The starting design is a 121-residue nanobody that sits against a helix and a neighbouring strand of TusB, a sulfurtransferase complex subunit from Acinetobacter. All structures and binding effects here are computed predictions, not experimental measurements.

Target sequence: MLISTLFLIQSDYSSASTKLVQLQPLLQCSDSVVLMGDAVLHAQHDALQHVERLYVLDTDAALLTPQLPTHIQVISYAQFADICLAHTRCMSIK

Starting nanobody: QVQLVESGGGLVQAGDSLRLSCAASGLTFSPYIMGWFRQAPGREREFVASIHNPDNPYYGTDSVKGRFAISRDNAKNTMYLQMNSLKPEDTAVYYCAANVNVDEDYYLNYWGQGTQVTVSS

The predicted pose of the binder on its target:
């Protein structure tokens, strides 16, 4: 049975970069990342470069007004619930 | 150990209502997210509705929104899906699921075994 973790990045803008660097070596190919709140402003962070399933909630996507990064999927709260419950576990990174 | 048990399914006519229940046992804390999903034969699982702690509901499609209402009773650790104006397209096995906080930053997901809803025309 595969363990798949959905990481919820809920860190403040100022701390999120460090948290993403710390997370990067722990990511498995089955894992996914959701950026939330001000952490969305780190969407192009180098630590996220190889994350296949990277999500931003549509309510937070307005912070990226000019152009969305190409590897990020914008999701609704309904899609978030589906994605969350499709993983074996979730971890909040604050 | 956490268990989720669905009930309330059955055979009804188009236009009828049903209320599904999902009783949770073995919980130490209230779930962060509880949700309903459905799967018709030969189709992929479809998100129906979720309720996020404390009581924020979300719905999957416009066809469900306004006809279905999700709620929960924390005293009974039970979630409900009120389904009104049922259509044959709503025919499916309905599953409940819960994302349960087991530590401050750590959550596990649990699924029920499903209850059949059949809507005849």
């Amino acid at each position: 049975m595969l363990i798949s973790t959905l990481f919820l990045i809920q860190s403040d803008y100022s701390s999120a970069s460090t948290k993403l660097v710390q997370l990067q070596p722990l990511l498995q190919c089955s894992d996914s990342v959701v950026l939330m709140g001000d952490a969305v402003l780190h969407a192009q962070h180098d630590a996220l470069q190889h994350v296949e399933r990277l999500y931003v909630l549509d309510t937070d996507a307005a912070l990226l007004t000019p152009q969305l990064p190409t590897h990020i999927q914008v999701i609704s709260y309904a899609q978030f619930a589906d994605i969350c419950l499709a993983h074996t576990r979730c971890m909040s990174i604050k | 150990q956490v268990q989720l048990v669905e009930s309330g399914g059955g055979l009804v006519q188009a236009g009828d209502s049903l209320r599904l229940s999902c009783a949770a046992s073995g919980l130490t804390f209230s779930p962060y997210i509880m949700g309903w999903f459905r799967q018709a034969p030969g189709r992929e699982r479809e998100f129906v509705a979720s309720i996020h702690n404390p009581d924020n509901p979300y719905y999957g499609t416009d066809s469900v929104k306004g006809r279905f209402a999700i709620s929960r009773d924390n005293a009974k650790n039970t979630m409900y899906l009120q389904m009104n104006s049922l259509k044959p397209e709503d025919t499916a096995v309905y599953y409940c699921a819960a994302n349960v906080n087991v530590d401050e930053d750590y959550y596990l997901n649990y699924w029920g075994q499903g209850t059949q809803v059949t809507v005849s025309s």

Numbering runs sequentially along each chain, without an antibody scheme. The binder covers the target helix, Y77 to L85, with residues from its three CDR loops and its framework. CDR3 also lies along the target strand, where binder D105 and Y107 form backbone hydrogen bonds with target S92 and C90. This design is our first baseline.

Problem: What does H52->F + N109->T do to binding?

Solution: Improvement, and the predicted gain is large. In CDR2, H52 touches only target F80, whereas phenylalanine also reaches Y77 and A81, a nonpolar patch that plausibly suits it better. In CDR3, T109 keeps the hydrogen bonds to the backbone of target H87 and T88, loses the one to C84, and packs against T88. Binder R45 also loses its salt bridge to target D82. The credit cannot be divided, and both substitutions enter the baseline.

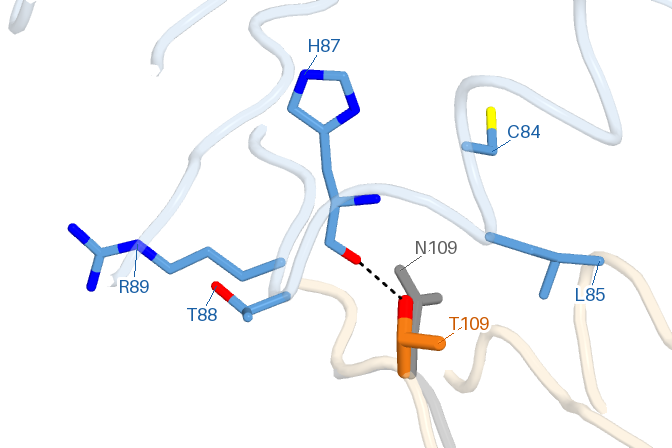
N109->T beside target C84, L85, H87, T88 and R89, with the old side chain gray, the new one orange and target residues blue. Each close-up shows one of several predicted models, with close polar atoms joined by dashes; the description keeps to bonds found in a majority of the models.

Problem: Imagine the baseline with I33->W + A97->M + Y107->V. How would its affinity compare?

Solution: Predicted affinity is far lower. In the baseline, I33 rests on target A81, C84 and L85, A97 grazes target L85, and Y107 pairs with target C90. The variant has no reliable placement. Two larger side chains may crowd the helix, but no single cause is isolated.

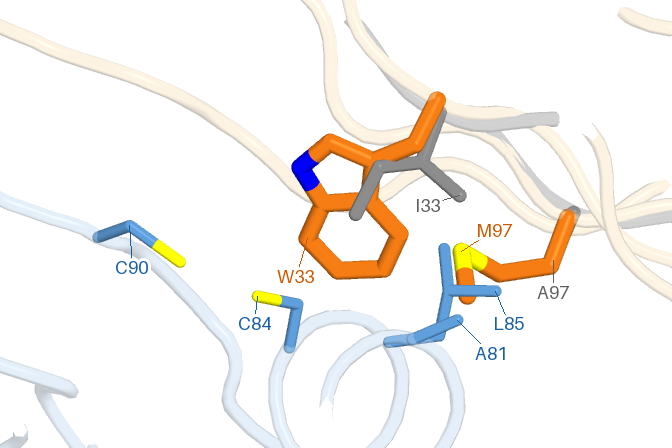
I33->W + A97->M laid onto the baseline pose, near target A81, C84, L85 and C90.

Problem: Is N99->Y likely to hurt the interaction?

Solution: Yes, it is predicted to hurt badly. N99 in CDR3 lightly brushes target C84, L85 and C90. With tyrosine there, no dependable pose emerges, suggesting too little room for a ring.

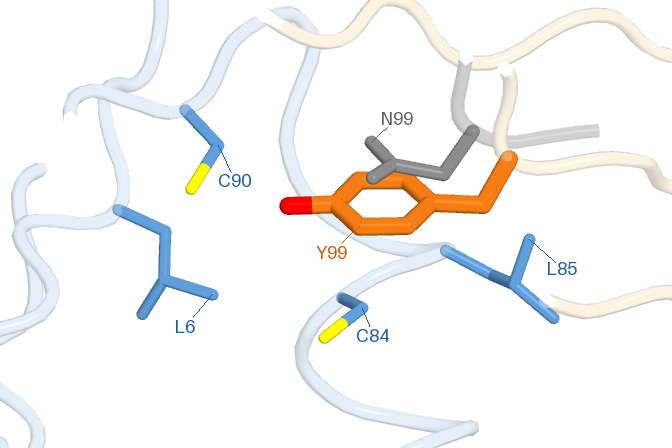
N99->Y with target L6, C84, L85 and C90.

Problem: Is Y58->G an upgrade?

Solution: No, a predicted downgrade. Y58 in CDR2 lies against target Y77 and A78, while glycine holds no lasting contact. Binder Y59 picks up target A78, apparently without making up for the missing ring.

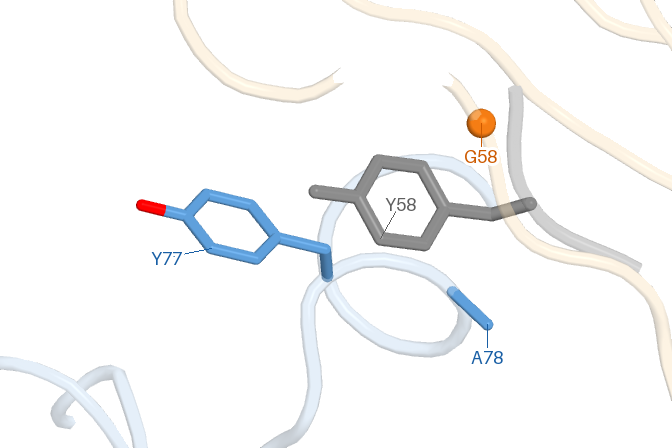
Y58->G with target Y77 and A78.

Problem: What is the impact of Y32->W on binding strength?

Solution: Predicted binding strength increases. Y32 in CDR1 only skims target F80, but tryptophan settles against L8, F80 and C84. Its broader ring probably buries more of this hydrophobic surface. W32 joins the baseline.

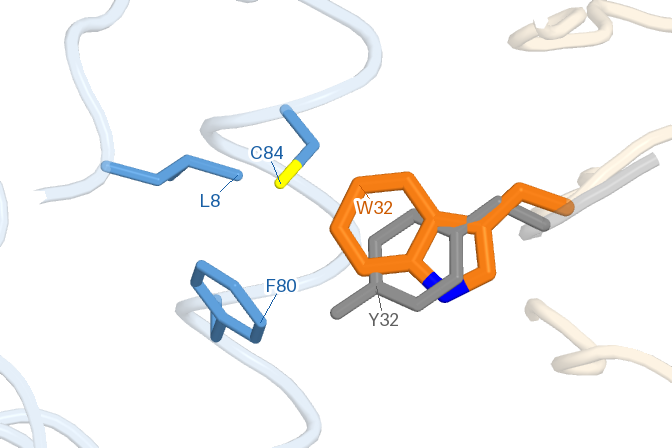
Y32->W with target L8, F80 and C84.

Problem: In which direction does G35->R + Y58->F push binding?

Solution: Sharply downward in the prediction, with no trustworthy pose. Phenylalanine preserves the ring that Y58 sets against target Y77 and A78. Arginine brings bulk and charge to a glycine site near target L85, making it the likelier culprit, though that is an inference.

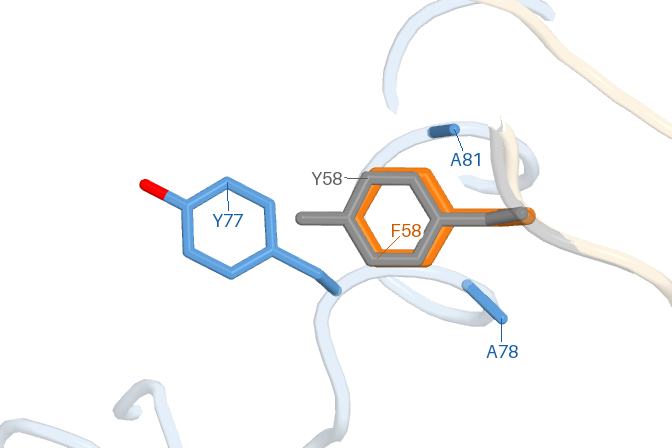
Y58->F laid onto the baseline pose, near target Y77, A78 and A81.

Problem: What is the binding consequence of D105->N?

Solution: None, or nearly so, is predicted. This CDR3 residue loses its salt bridge to target K94 but keeps its packing and backbone hydrogen bond with S92. The charge seems dispensable, and the baseline stays as it is.

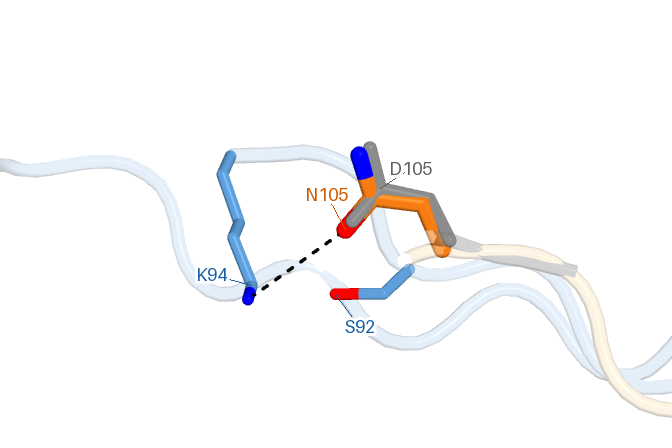
D105->N with target S92 and K94.

Problem: Suppose the only change is T109->L. How would affinity compare?

Solution: It is predicted to be far lower. Leucine keeps the backbone pairing with target T88, but lacks threonine's hydroxyl and loses the hydrogen bond to the backbone of target H87. Binder F37 and F47 also let go of target D82 and A78, respectively. The site appears to prefer a compact polar side chain.

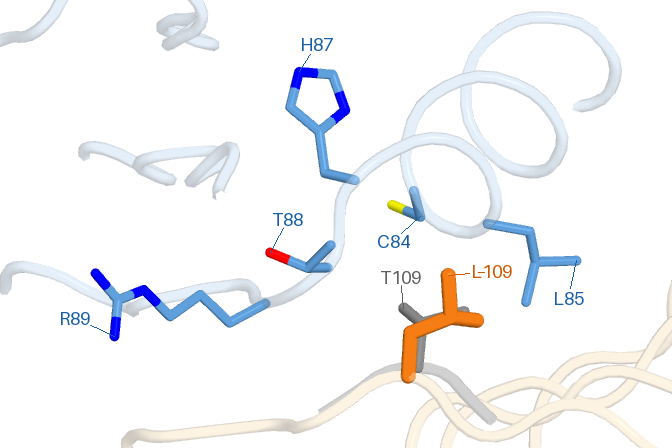
T109->L with target C84, L85, H87, T88 and R89.

Problem: Would you expect F52->T to hurt the interaction?

Solution: Yes, the modelled loss is large. Phenylalanine spans target Y77, F80 and A81, whereas threonine hardly reaches Y77. Binder I33 regains target A81, but the short side chain probably leaves too much of the patch uncovered.

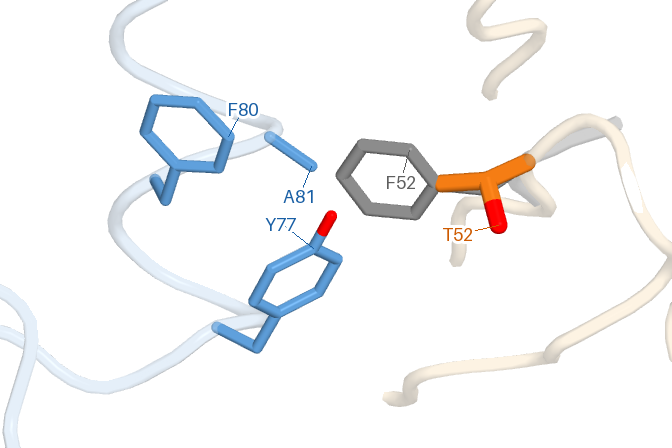
F52->T with target Y77, F80 and A81.

Problem: Is G35->E + Y106->R + T109->N an upgrade?

Solution: No, a steep predicted downgrade, without a credible pose. Glutamate puts charge near the hydrophobic target L85. Arginine replaces a tyrosine that hydrogen-bonds to target R89, so like charges could repel. N109 restores the starting residue beside target H87 and T88. Any of these could contribute.

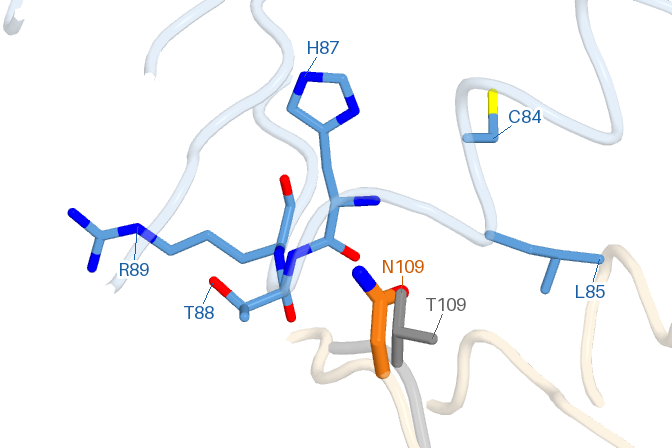
T109->N laid onto the baseline pose, near target C84, L85, H87, T88 and R89.

Problem: How does N99->A + D105->N + Y106->I affect binding strength?

Solution: Computed binding strength increases. A99 only brushes target L85, and N105 again gives up the salt bridge to target K94. I106 stays on target M91 but drops tyrosine's contacts with R89. Meanwhile binder W32 gains target C90, perhaps using room freed by alanine. Since D105->N alone is about neutral, the other two are likelier sources of the gain. All three are carried forward.

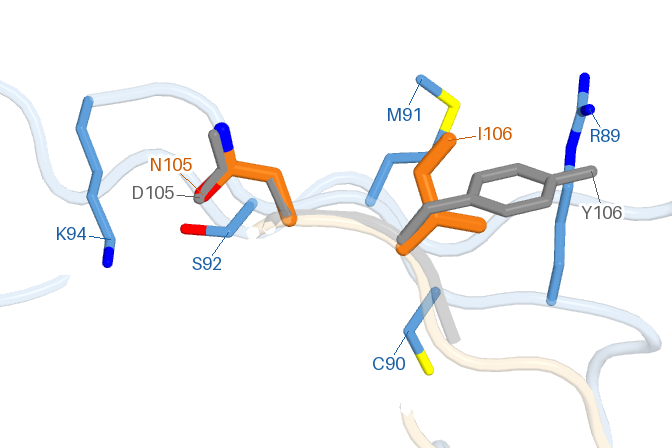
D105->N + Y106->I with target R89, C90, M91, S92 and K94.

Problem: Which way does M34->E + Y58->R + Y107->M move binding?

Solution: Downward, according to the model. Like their predecessors, E34 grazes target L85, R58 meets target Y77 and A78, and M107 pairs with target C90, so the contacts do not explain the decline. Position 34 usually points into a nanobody's core, where a charge could be costly.

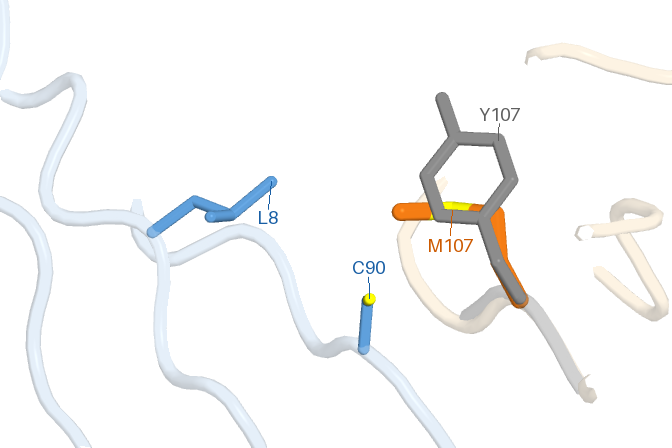
Y107->M with target L8 and C90.

Problem: What verdict describes the effect of W32->M + L108->Y on binding?

Solution: Decline is the prediction. Methionine maintains none of tryptophan's contacts with target L8, F80, C84 and C90. In CDR3, Y108 keeps leucine's packing against target R89 and adds a hydrogen bond to it, which apparently cannot offset the lost hydrophobic cover.

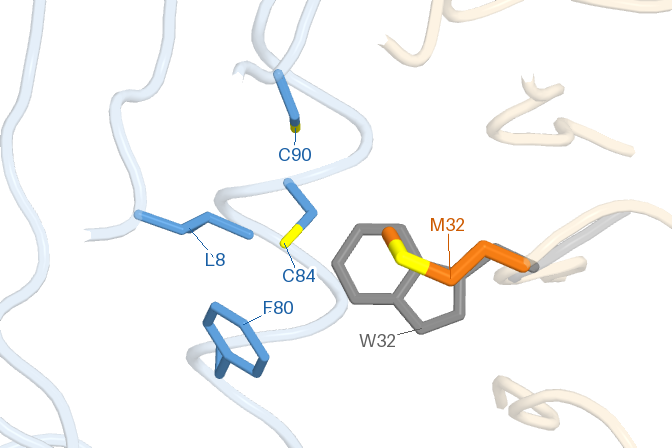
W32->M with target L8, F80, C84 and C90.

Problem: Picture the baseline with W32->M + Y58->Q + A98->F. Where would its affinity stand?

Solution: Far lower, by prediction. M32 again loses hold of the hydrophobic patch, while Q58 still meets target Y77 and A78. In CDR3, F98 makes only glancing contact with target L85, as alanine does. Losing two interface rings while adding unproductive bulk may explain the size of the drop.

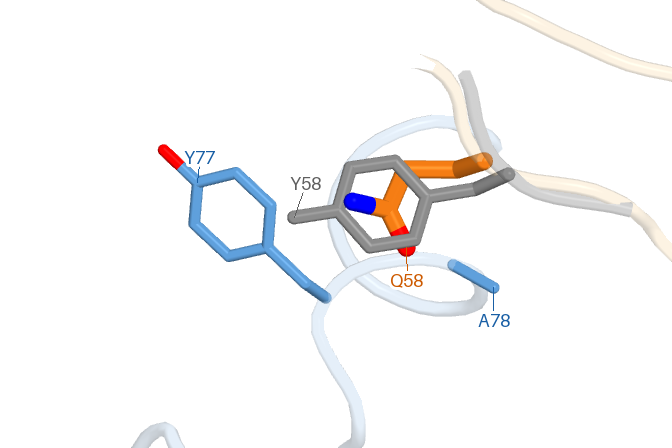
Y58->Q with target Y77 and A78.

Problem: Is L108->M likely to hurt the interaction?

Solution: No, it is expected to stay about the same. Leucine and methionine both lean on target R89, and either nonpolar chain seems adequate. The baseline keeps L108.

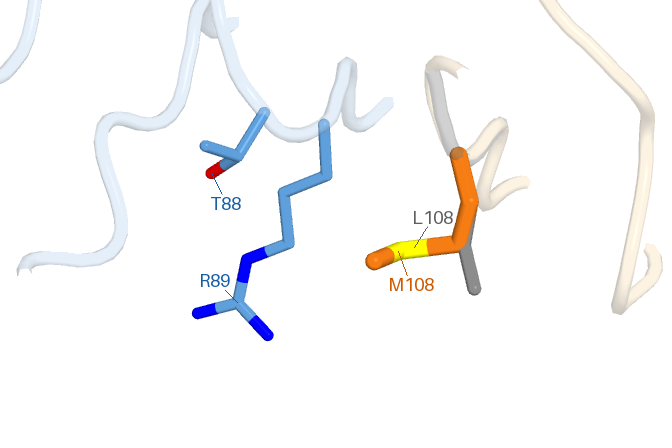
L108->M with target T88 and R89.

Problem: Is F52->L + A97->L an upgrade?

Solution: No, a large predicted downgrade. L52 loses the ring's contacts with target Y77, F80 and A81, while L97 meets target L85 more fully than alanine does. The loss echoes F52->T and suggests that hydrophobicity alone is insufficient there, although crowding at position 97 may also matter.

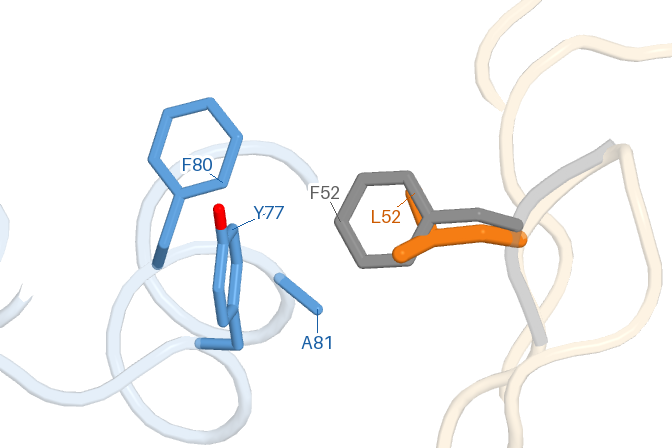
F52->L with target Y77, F80 and A81.

The best design carries Y32->W + H52->F + N99->A + D105->N + Y106->I + N109->T. It has a confidently modelled interface and is predicted to bind far better than the start.

Final sequence: QVQLVESGGGLVQAGDSLRLSCAASGLTFSPWIMGWFRQAPGREREFVASIFNPDNPYYGTDSVKGRFAISRDNAKNTMYLQMNSLKPEDTAVYYCAAAVNVDENIYLTYWGQGTQVTVSS

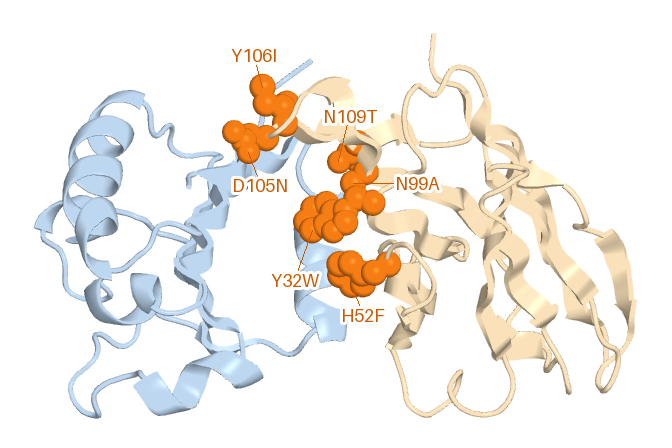
The final complex, with the target pale blue, the binder pale orange and side chains that differ from the start as orange spheres.

So what does TusB want from a binder? The predictions favor aromatic cover over its helix and the adjoining hydrophobic surface: W32 on target L8, F80, C84 and C90, F52 on target Y77, F80 and A81, and Y58 on target Y77 and A78. Binder I33, F37 and F47 complete the grip on the helix.

Along the target's loop and strand, the favored design pairs the backbone of binder positions 105, 107 and 109 with target S92, C90 and T88. Position 109 does best with a small side chain able to hydrogen-bond to the backbone of target H87, as threonine does. The charge at binder position 105 appears optional, and 108 accepts leucine or methionine.

The predictions argue against giving up the rings at binder positions 32, 52 and 58, or placing a large ring at 99. They also suggest keeping 35, 97 and 98 small and 34 and 35 uncharged, although that evidence comes only from combined substitutions.